The target was a YolD-like family protein from Staphylococcus, or possibly a single domain of it, and the binder was a nanobody of 122 residues. The site lay mainly across the target's strands, including the one that ends the chain, and took in neighbouring helical and loop residues.

Target sequence: MSDDQLQEINENVSSKISKNILTDLDYWQDGYIYSIQCYINKIDEFNGFMIITNSNSNNKLRIPLSSIVSVQ

Starting nanobody: QVQLQESGGGLVQAGGSLRLSCAASGTSLGSRADGWYRQAPGKERELVAGISLFGSTVYADSVKGRFTISRDNAKNTVYLQMNSLKPEDTAVYYCAVYGSSGLGGRRLETYWGQGTQVTVSS

Structure prediction before any mutation:
Amino acid sequence: MSDDQLQEINENVSSKISKNILTDLDYWQDGYIYSIQCYINKIDEFNGFMIITNSNSNNKLRIPLSSIVSVQ
Amino acid sequence: QVQLQESGGGLVQAGGSLRLSCAASGTSLGSRADGWYRQAPGKERELVAGISLFGSTVYADSVKGRFTISRDNAKNTVYLQMNSLKPEDTAVYYCAVYGSSGLGGRRLETYWGQGTQVTVSS
């Protein structure tokens, strides 16, 4: 992955955080892909997690960045 | 419009190696997650290796240390290097690329190749 592609992805996610945009997130867990509708609260780059709030339950979740398939 | 062409499967003896390739057209690799899955007879399709949206890799526990996923963006191709193969690795291997539907862009589309058979004899 080029630095330009990574920068574009980070800017898109940052926009969703700052604008509190309802987001469709897909991620791997236990060999499966799960989809969740959420708001992205922050990226913990040091520990490698995305912190989200489930839009339906309002529960906060930590999703490993290594597991993120799509942010839409 | 997205098309995936898998290659590199075949019959190999236990302890051997194979390198699978998945050439993509109609999308650019590296802007989304990519993965290799496998399905053995009578089992569900399982993730073998993936490259996340942020470029980090994940592996199934059963293949860690033996399989390596990589991507060549210039060739728009994702690879799976399989070393120290075991009979239990016998399966149809599928390449997956994730992208949008093209309209609105709010729905994940998963694109699959046709699969390539890997058979590991004892």

All the structures and outcomes described here were computed, and none was checked by experiment. Residues are numbered sequentially along each chain, without an antibody numbering scheme.

In the starting model, the binder's CDR2 loop lay against target residues L65 to V71, while CDR1, CDR3 and part of the framework gathered around the target's W28. A script chose the edits, and each mutant was built on and compared with the best design so far, called the working design.

The first mutant carried A33L, in CDR1. The bottom line on A33L was poorer predicted binding. The binder's alanine had rested against the target's W28 and V69, and with leucine there the model could not place the binder reliably. Leucine is chemically suited to such hydrophobic neighbours, so the likely trouble was a lack of room for the larger side chain. The starting nanobody remained the working design.

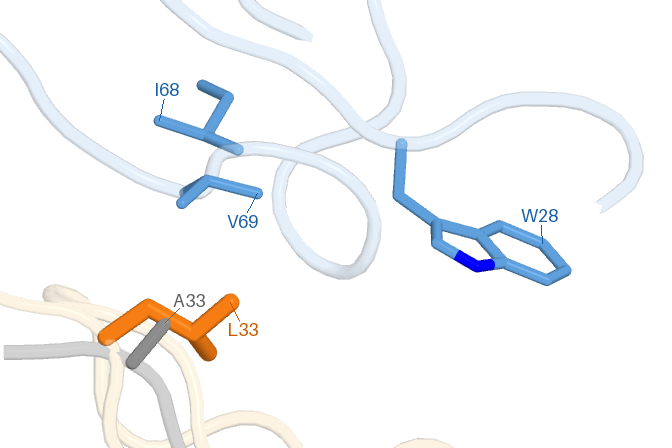
A33L is shown near the target's W28, I68 and V69, with the old side chain gray, the new one orange and target residues blue. Here and below, any dashes link polar atoms that lie close in one sampled model; the description keeps to bonds found in a majority of the models.

Next came L29R in CDR1 together with G50N in CDR2. In this model, the pair appeared to leave the binder worse at binding the target. The binder's L29 had only grazed the target's Q5, and G50 had only grazed W28. The mutant had no dependable pose. Asparagine may have crowded W28, or arginine may have disturbed CDR1, but the two effects could not be separated, and both edits were dropped.

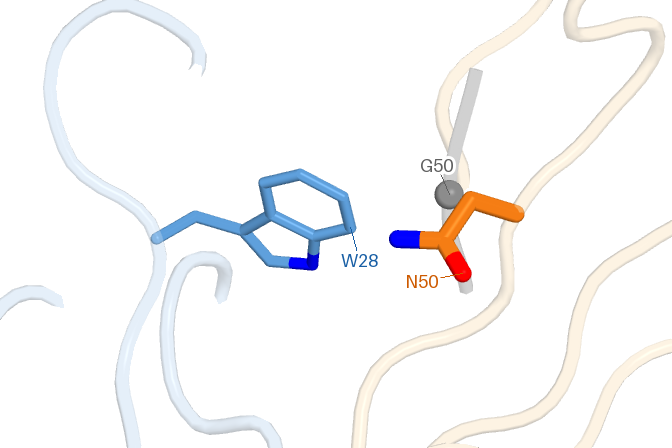
G50N is shown beside the target's W28.

Where S100V was made, in CDR3, the binder's predicted affinity climbed. Serine had scarcely reached Q72, the target's terminal residue, whereas valine packed against it. Although glutamine has a polar tip, the methylene groups behind it can support a nonpolar neighbour, which may explain the gain. S100V joined the working design.

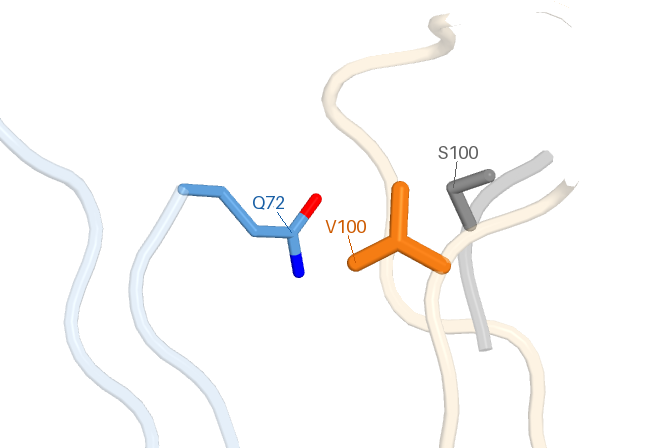
S100V is shown beside the target's Q72.

Introducing Y98P, also in CDR3, brought a steep decline in predicted binding. The binder's tyrosine had lain against the target's W28, I33 and V69, a hydrophobic patch well suited to a broad aromatic ring. With proline, no convincing complex emerged. Proline cannot cover the same surface and also restricts the backbone, and either could have mattered. Tyrosine stayed.

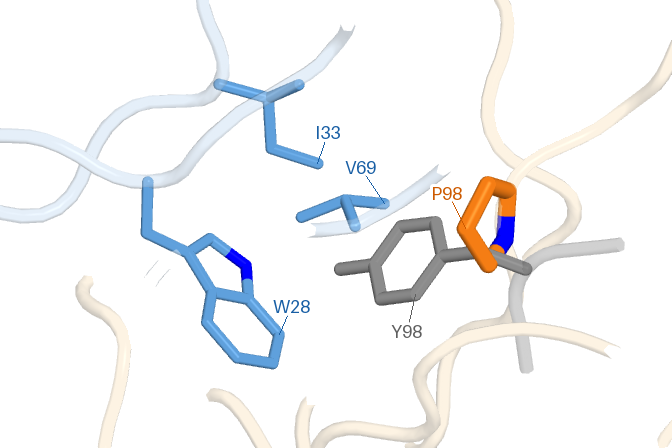
Y98P is shown with the target's W28, I33 and V69.

The following mutant combined F54L in CDR2 with L108Q in CDR3. The bottom line was much poorer predicted binding. The binder's F54 had nestled among the target's I9, M50, L65 and I68. L108 had packed against the target's D26 and V69, with a backbone hydrogen bond to Q72. The mutant's position on the target was uncertain. One edit shrank a hydrophobic side chain and the other made one polar, so either might have weakened the packing, and neither was kept.

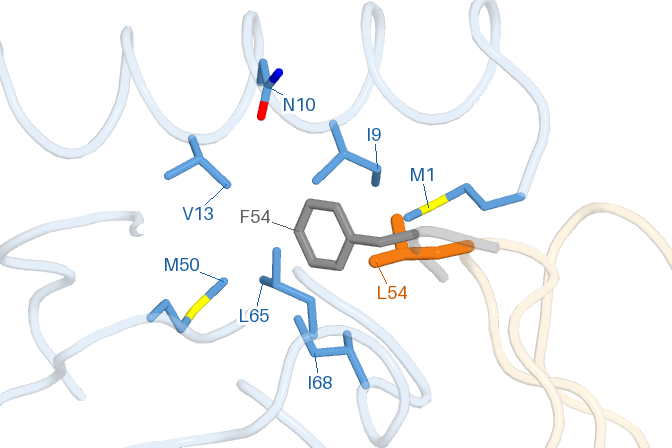
F54L is shown among target residues including I9, M50, L65 and I68.

In this model, Y98K appeared to leave the binder far worse at binding the target. Once more the ring that had covered the target's W28, I33 and V69 was gone, and no reliable pose was found. Lysine is long and leaves the backbone free, but it is narrow and ends in a charge that is costly to bury. Taken with the proline result, this suggested that the patch needed the tyrosine's broad face. The edit was discarded.

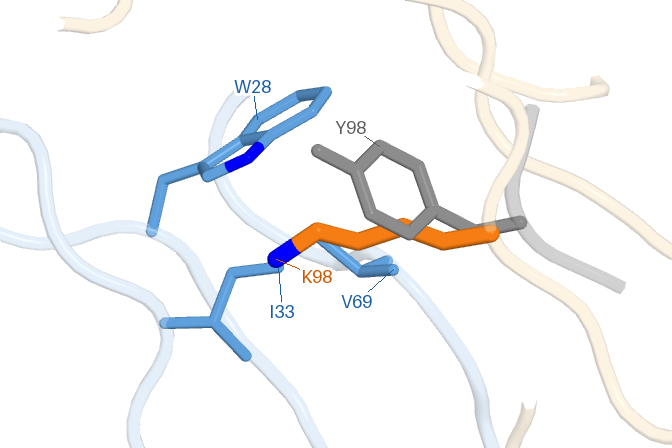
Y98K is shown with the target's W28, I33 and V69, with the mutant laid onto the earlier design's pose.

Where Y98K was made together with R106V, another CDR3 edit, predicted affinity fell sharply. The binder's R106 had only brushed the target's D24 and Q72, while Y98 had been seated on its hydrophobic patch. This mutant also lacked a trustworthy pose. Since Y98K alone had been enough for a large loss, the result said little about R106V except that it offered no rescue. The working design was unchanged.

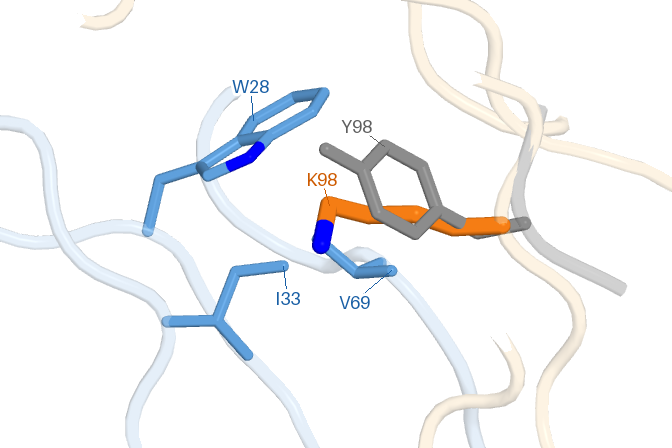
Y98K, from the double mutant laid onto the earlier design's pose, is shown with the target's W28, I33 and V69.

Introducing S52T and L53P together in CDR2 produced a large decline in predicted binding. The binder's S52 had hydrogen bonded to the backbone of the target's L65 and leaned on S66. L53 had packed against the target's I9, I68, S70 and V71, and its backbone had hydrogen bonded to that of I68. The model could not settle on a placement for the mutant. Proline has no amide hydrogen and limits how a loop bends, so it may have upset that backbone pairing, though threonine's extra methyl group could also have interfered. Both edits were set aside.

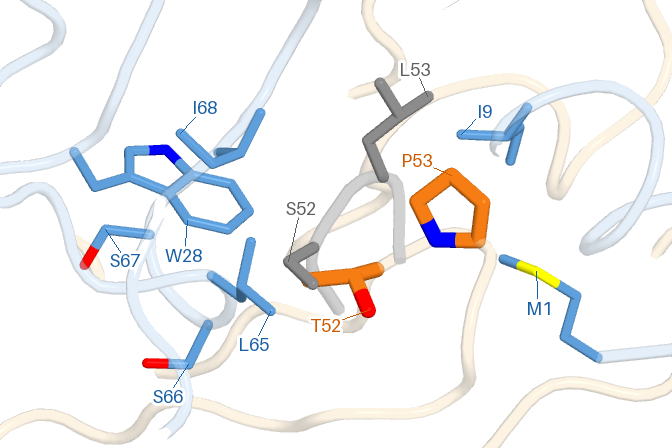
L53P and S52T are shown near target residues including I9, L65, S66 and I68, with the mutant laid onto the earlier design's pose.

The bottom line on F54D was far poorer predicted binding. Phenylalanine had occupied the hydrophobic pocket formed by the target's I9, M50, L65 and I68, and the aspartate mutant gave no credible pose. A short, charged side chain would leave much of that pocket empty and give up its water without finding a polar partner. Phenylalanine was retained.

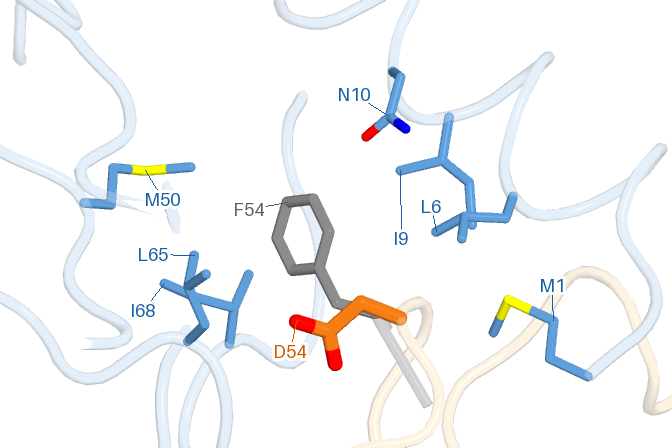
F54D is shown near target residues including I9, M50, L65 and I68, with the mutant laid onto the earlier design's pose.

In this model, F54W appeared to leave the binder much worse at binding the target. Tryptophan kept an aromatic ring at the position facing the target's I9, M50, L65 and I68, yet the complex could no longer be modelled with confidence. Aromatic character alone was evidently insufficient, and the larger ring system probably did not fit. This edit was also dropped.

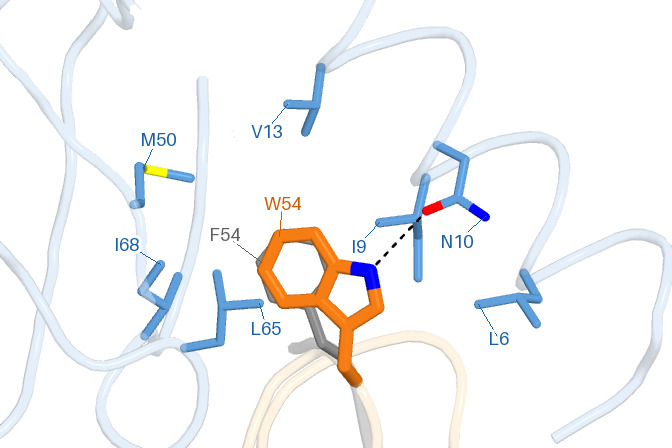
F54W is shown among target residues including I9, M50, L65 and I68.

Where F54V was made, predicted affinity dropped steeply. Valine is hydrophobic but short, so it probably could not reach across the pocket as phenylalanine had, and the binder's placement was again unresolved. With smaller, larger and charged replacements all faring badly, the pocket seemed to select for shape as well as hydrophobicity. The working design kept F54.

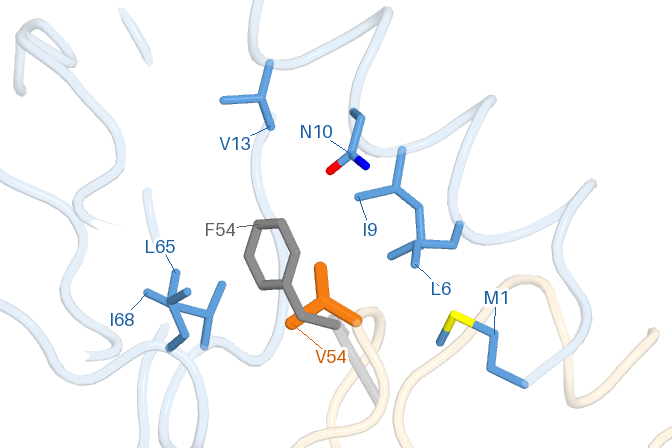
F54V is shown near target residues including I9, L65 and I68, with the mutant laid onto the earlier design's pose.

Introducing L53G gave a large decline in predicted binding, with no dependable pose. Glycine could in principle still make the backbone hydrogen bond to the target's I68, but it had no side chain to replace leucine's packing against I9, I68, S70 and V71. The lost packing, perhaps along with a floppier loop, was the likely cause. Leucine stayed.

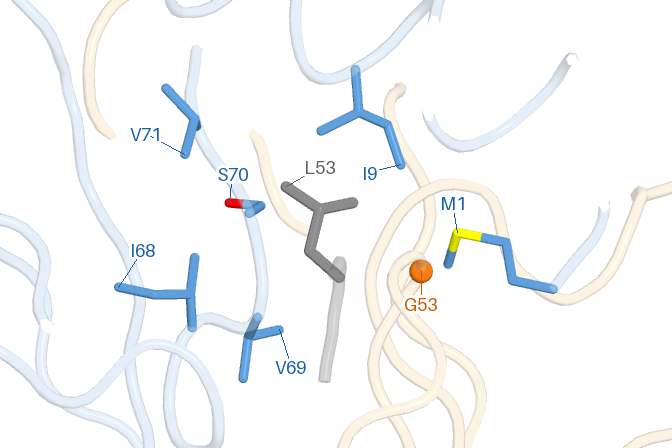
L53G is shown near target residues including I9, I68, S70 and V71, with the mutant laid onto the earlier design's pose.

The bottom line on R107T, in CDR3, was improved predicted binding. The binder's arginine had made a backbone hydrogen bond to the target's Q72, whereas threonine made only glancing contact with it. Elsewhere, the binder's L108 regained packing against the target's I33, and the binder's N73 packed against the target's M1 and hydrogen bonded to its backbone. The local contacts did not explain the gain, which may have come from a small resettling of the binder. R107T was carried forward alongside S100V.

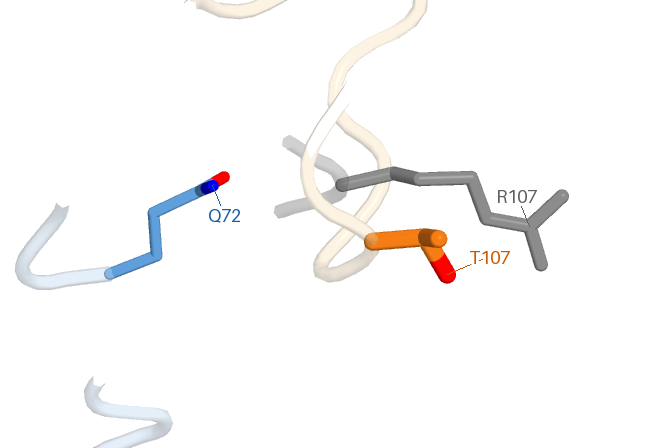
R107T is shown beside the target's Q72.

In this model, L53I appeared to leave the binder about as good at binding the target as before. Isoleucine preserved the backbone hydrogen bond to the target's I68 and the packing against I9, I68 and V71, while exchanging S70 for V69. Set against the glycine result, this suggested that the position needed hydrophobic bulk but tolerated different branching. With no clear advantage, the edit was not adopted.

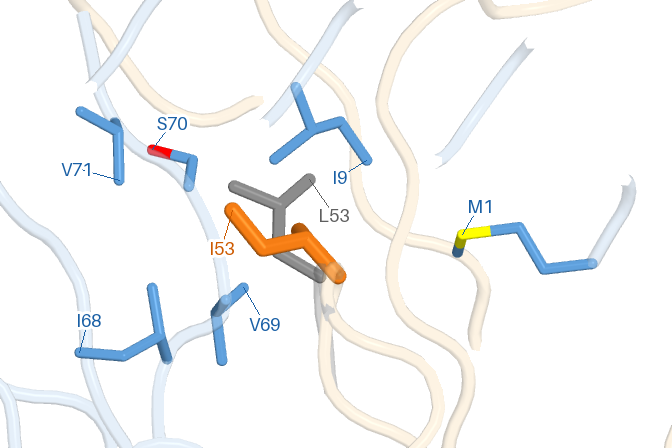
L53I is shown among target residues including I9, I68, V69, S70 and V71.

Where D34S in CDR1 and S56L in CDR2 were made together, predicted affinity climbed substantially. The binder's residue 34 hardly touched the target's W28, either as aspartate or as serine. At position 56, serine had rested on the target's S66 and hydrogen bonded to its backbone, whereas leucine gave up that bond and packed against both L65 and S66. The contacts between the binder's N73 and the target's M1 disappeared, so they were apparently dispensable. Covering L65 with a hydrophobic side chain was a plausible source of the gain, but so was removing a charge near W28, and neither edit was tried alone. Both entered the working design.

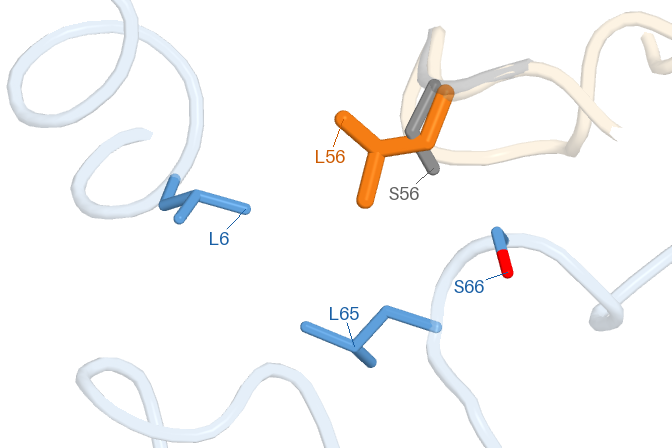
S56L is shown with the target's L6, L65 and S66.

Introducing V58L in CDR2 produced no real shift in predicted binding. The binder's valine had packed against the target's W28 and S66, while leucine only skimmed S66 and S67. The contacts did not explain why this looser fit cost so little, although the position may simply have contributed modestly. Valine was kept.

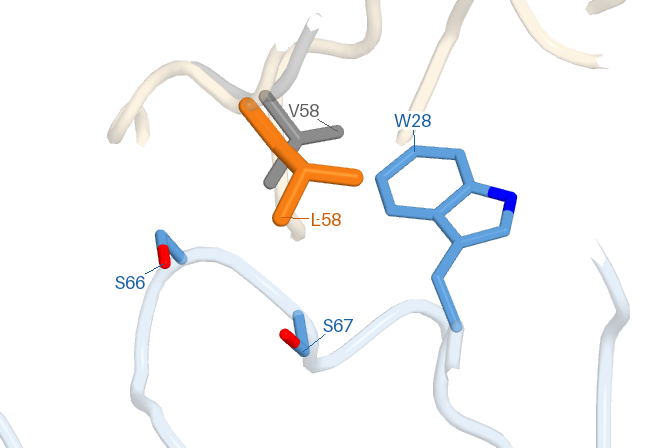
V58L is shown with the target's W28, S66 and S67.

The best design overall therefore carried D34S, S56L, S100V and R107T. It was predicted to bind far better than the starting nanobody, and its interface was modelled with confidence.

Final nanobody: QVQLQESGGGLVQAGGSLRLSCAASGTSLGSRASGWYRQAPGKERELVAGISLFGLTVYADSVKGRFTISRDNAKNTVYLQMNSLKPEDTAVYYCAVYGVSGLGGRTLETYWGQGTQVTVSS

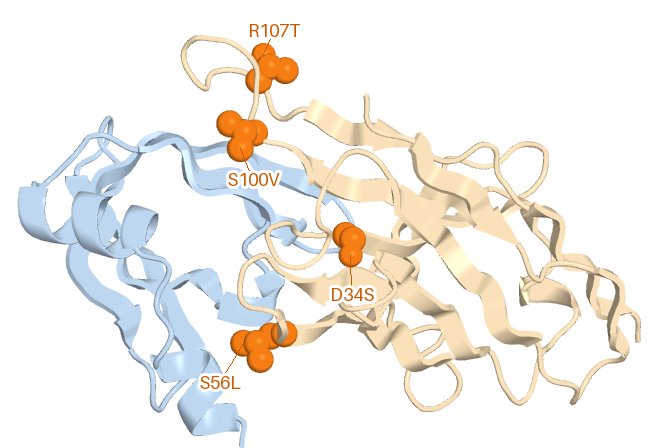
The whole final complex is shown with the target pale blue, the binder pale orange and the side chains that differ from the start as orange spheres.

Taken together, the predictions favored a binder that fitted closely to two hydrophobic areas of this target. At the pocket lined by the target's M50, L65 and I68, they favored phenylalanine at binder position 54. Beside it, position 53 needed a side chain such as leucine or isoleucine, with its backbone paired to the target's I68. Leucine at 56, ideally kept with its companion S34, extended the packing over L65. On the patch formed by the target's W28, I33 and V69, they favored tyrosine at binder position 98 and a small residue at 33, with L108 packing alongside.

Polar contacts surrounded this core in the final model, though their individual worth was not established. The binder's Y37, E44 and S52 hydrogen bonded to the target's W28, Y32 and L65 backbone respectively, its S101 hydrogen bonded to Q72, and its R106 formed a salt bridge with D24. The predictions also favored valine at binder position 100 and threonine at 107, although neither was a main contact in the end, and they accepted valine or leucine at 58. They weighed against charge at 54 or 98, a larger or smaller side chain at 54, glycine at 53, proline at 98 and probably at 53, and added bulk at 33.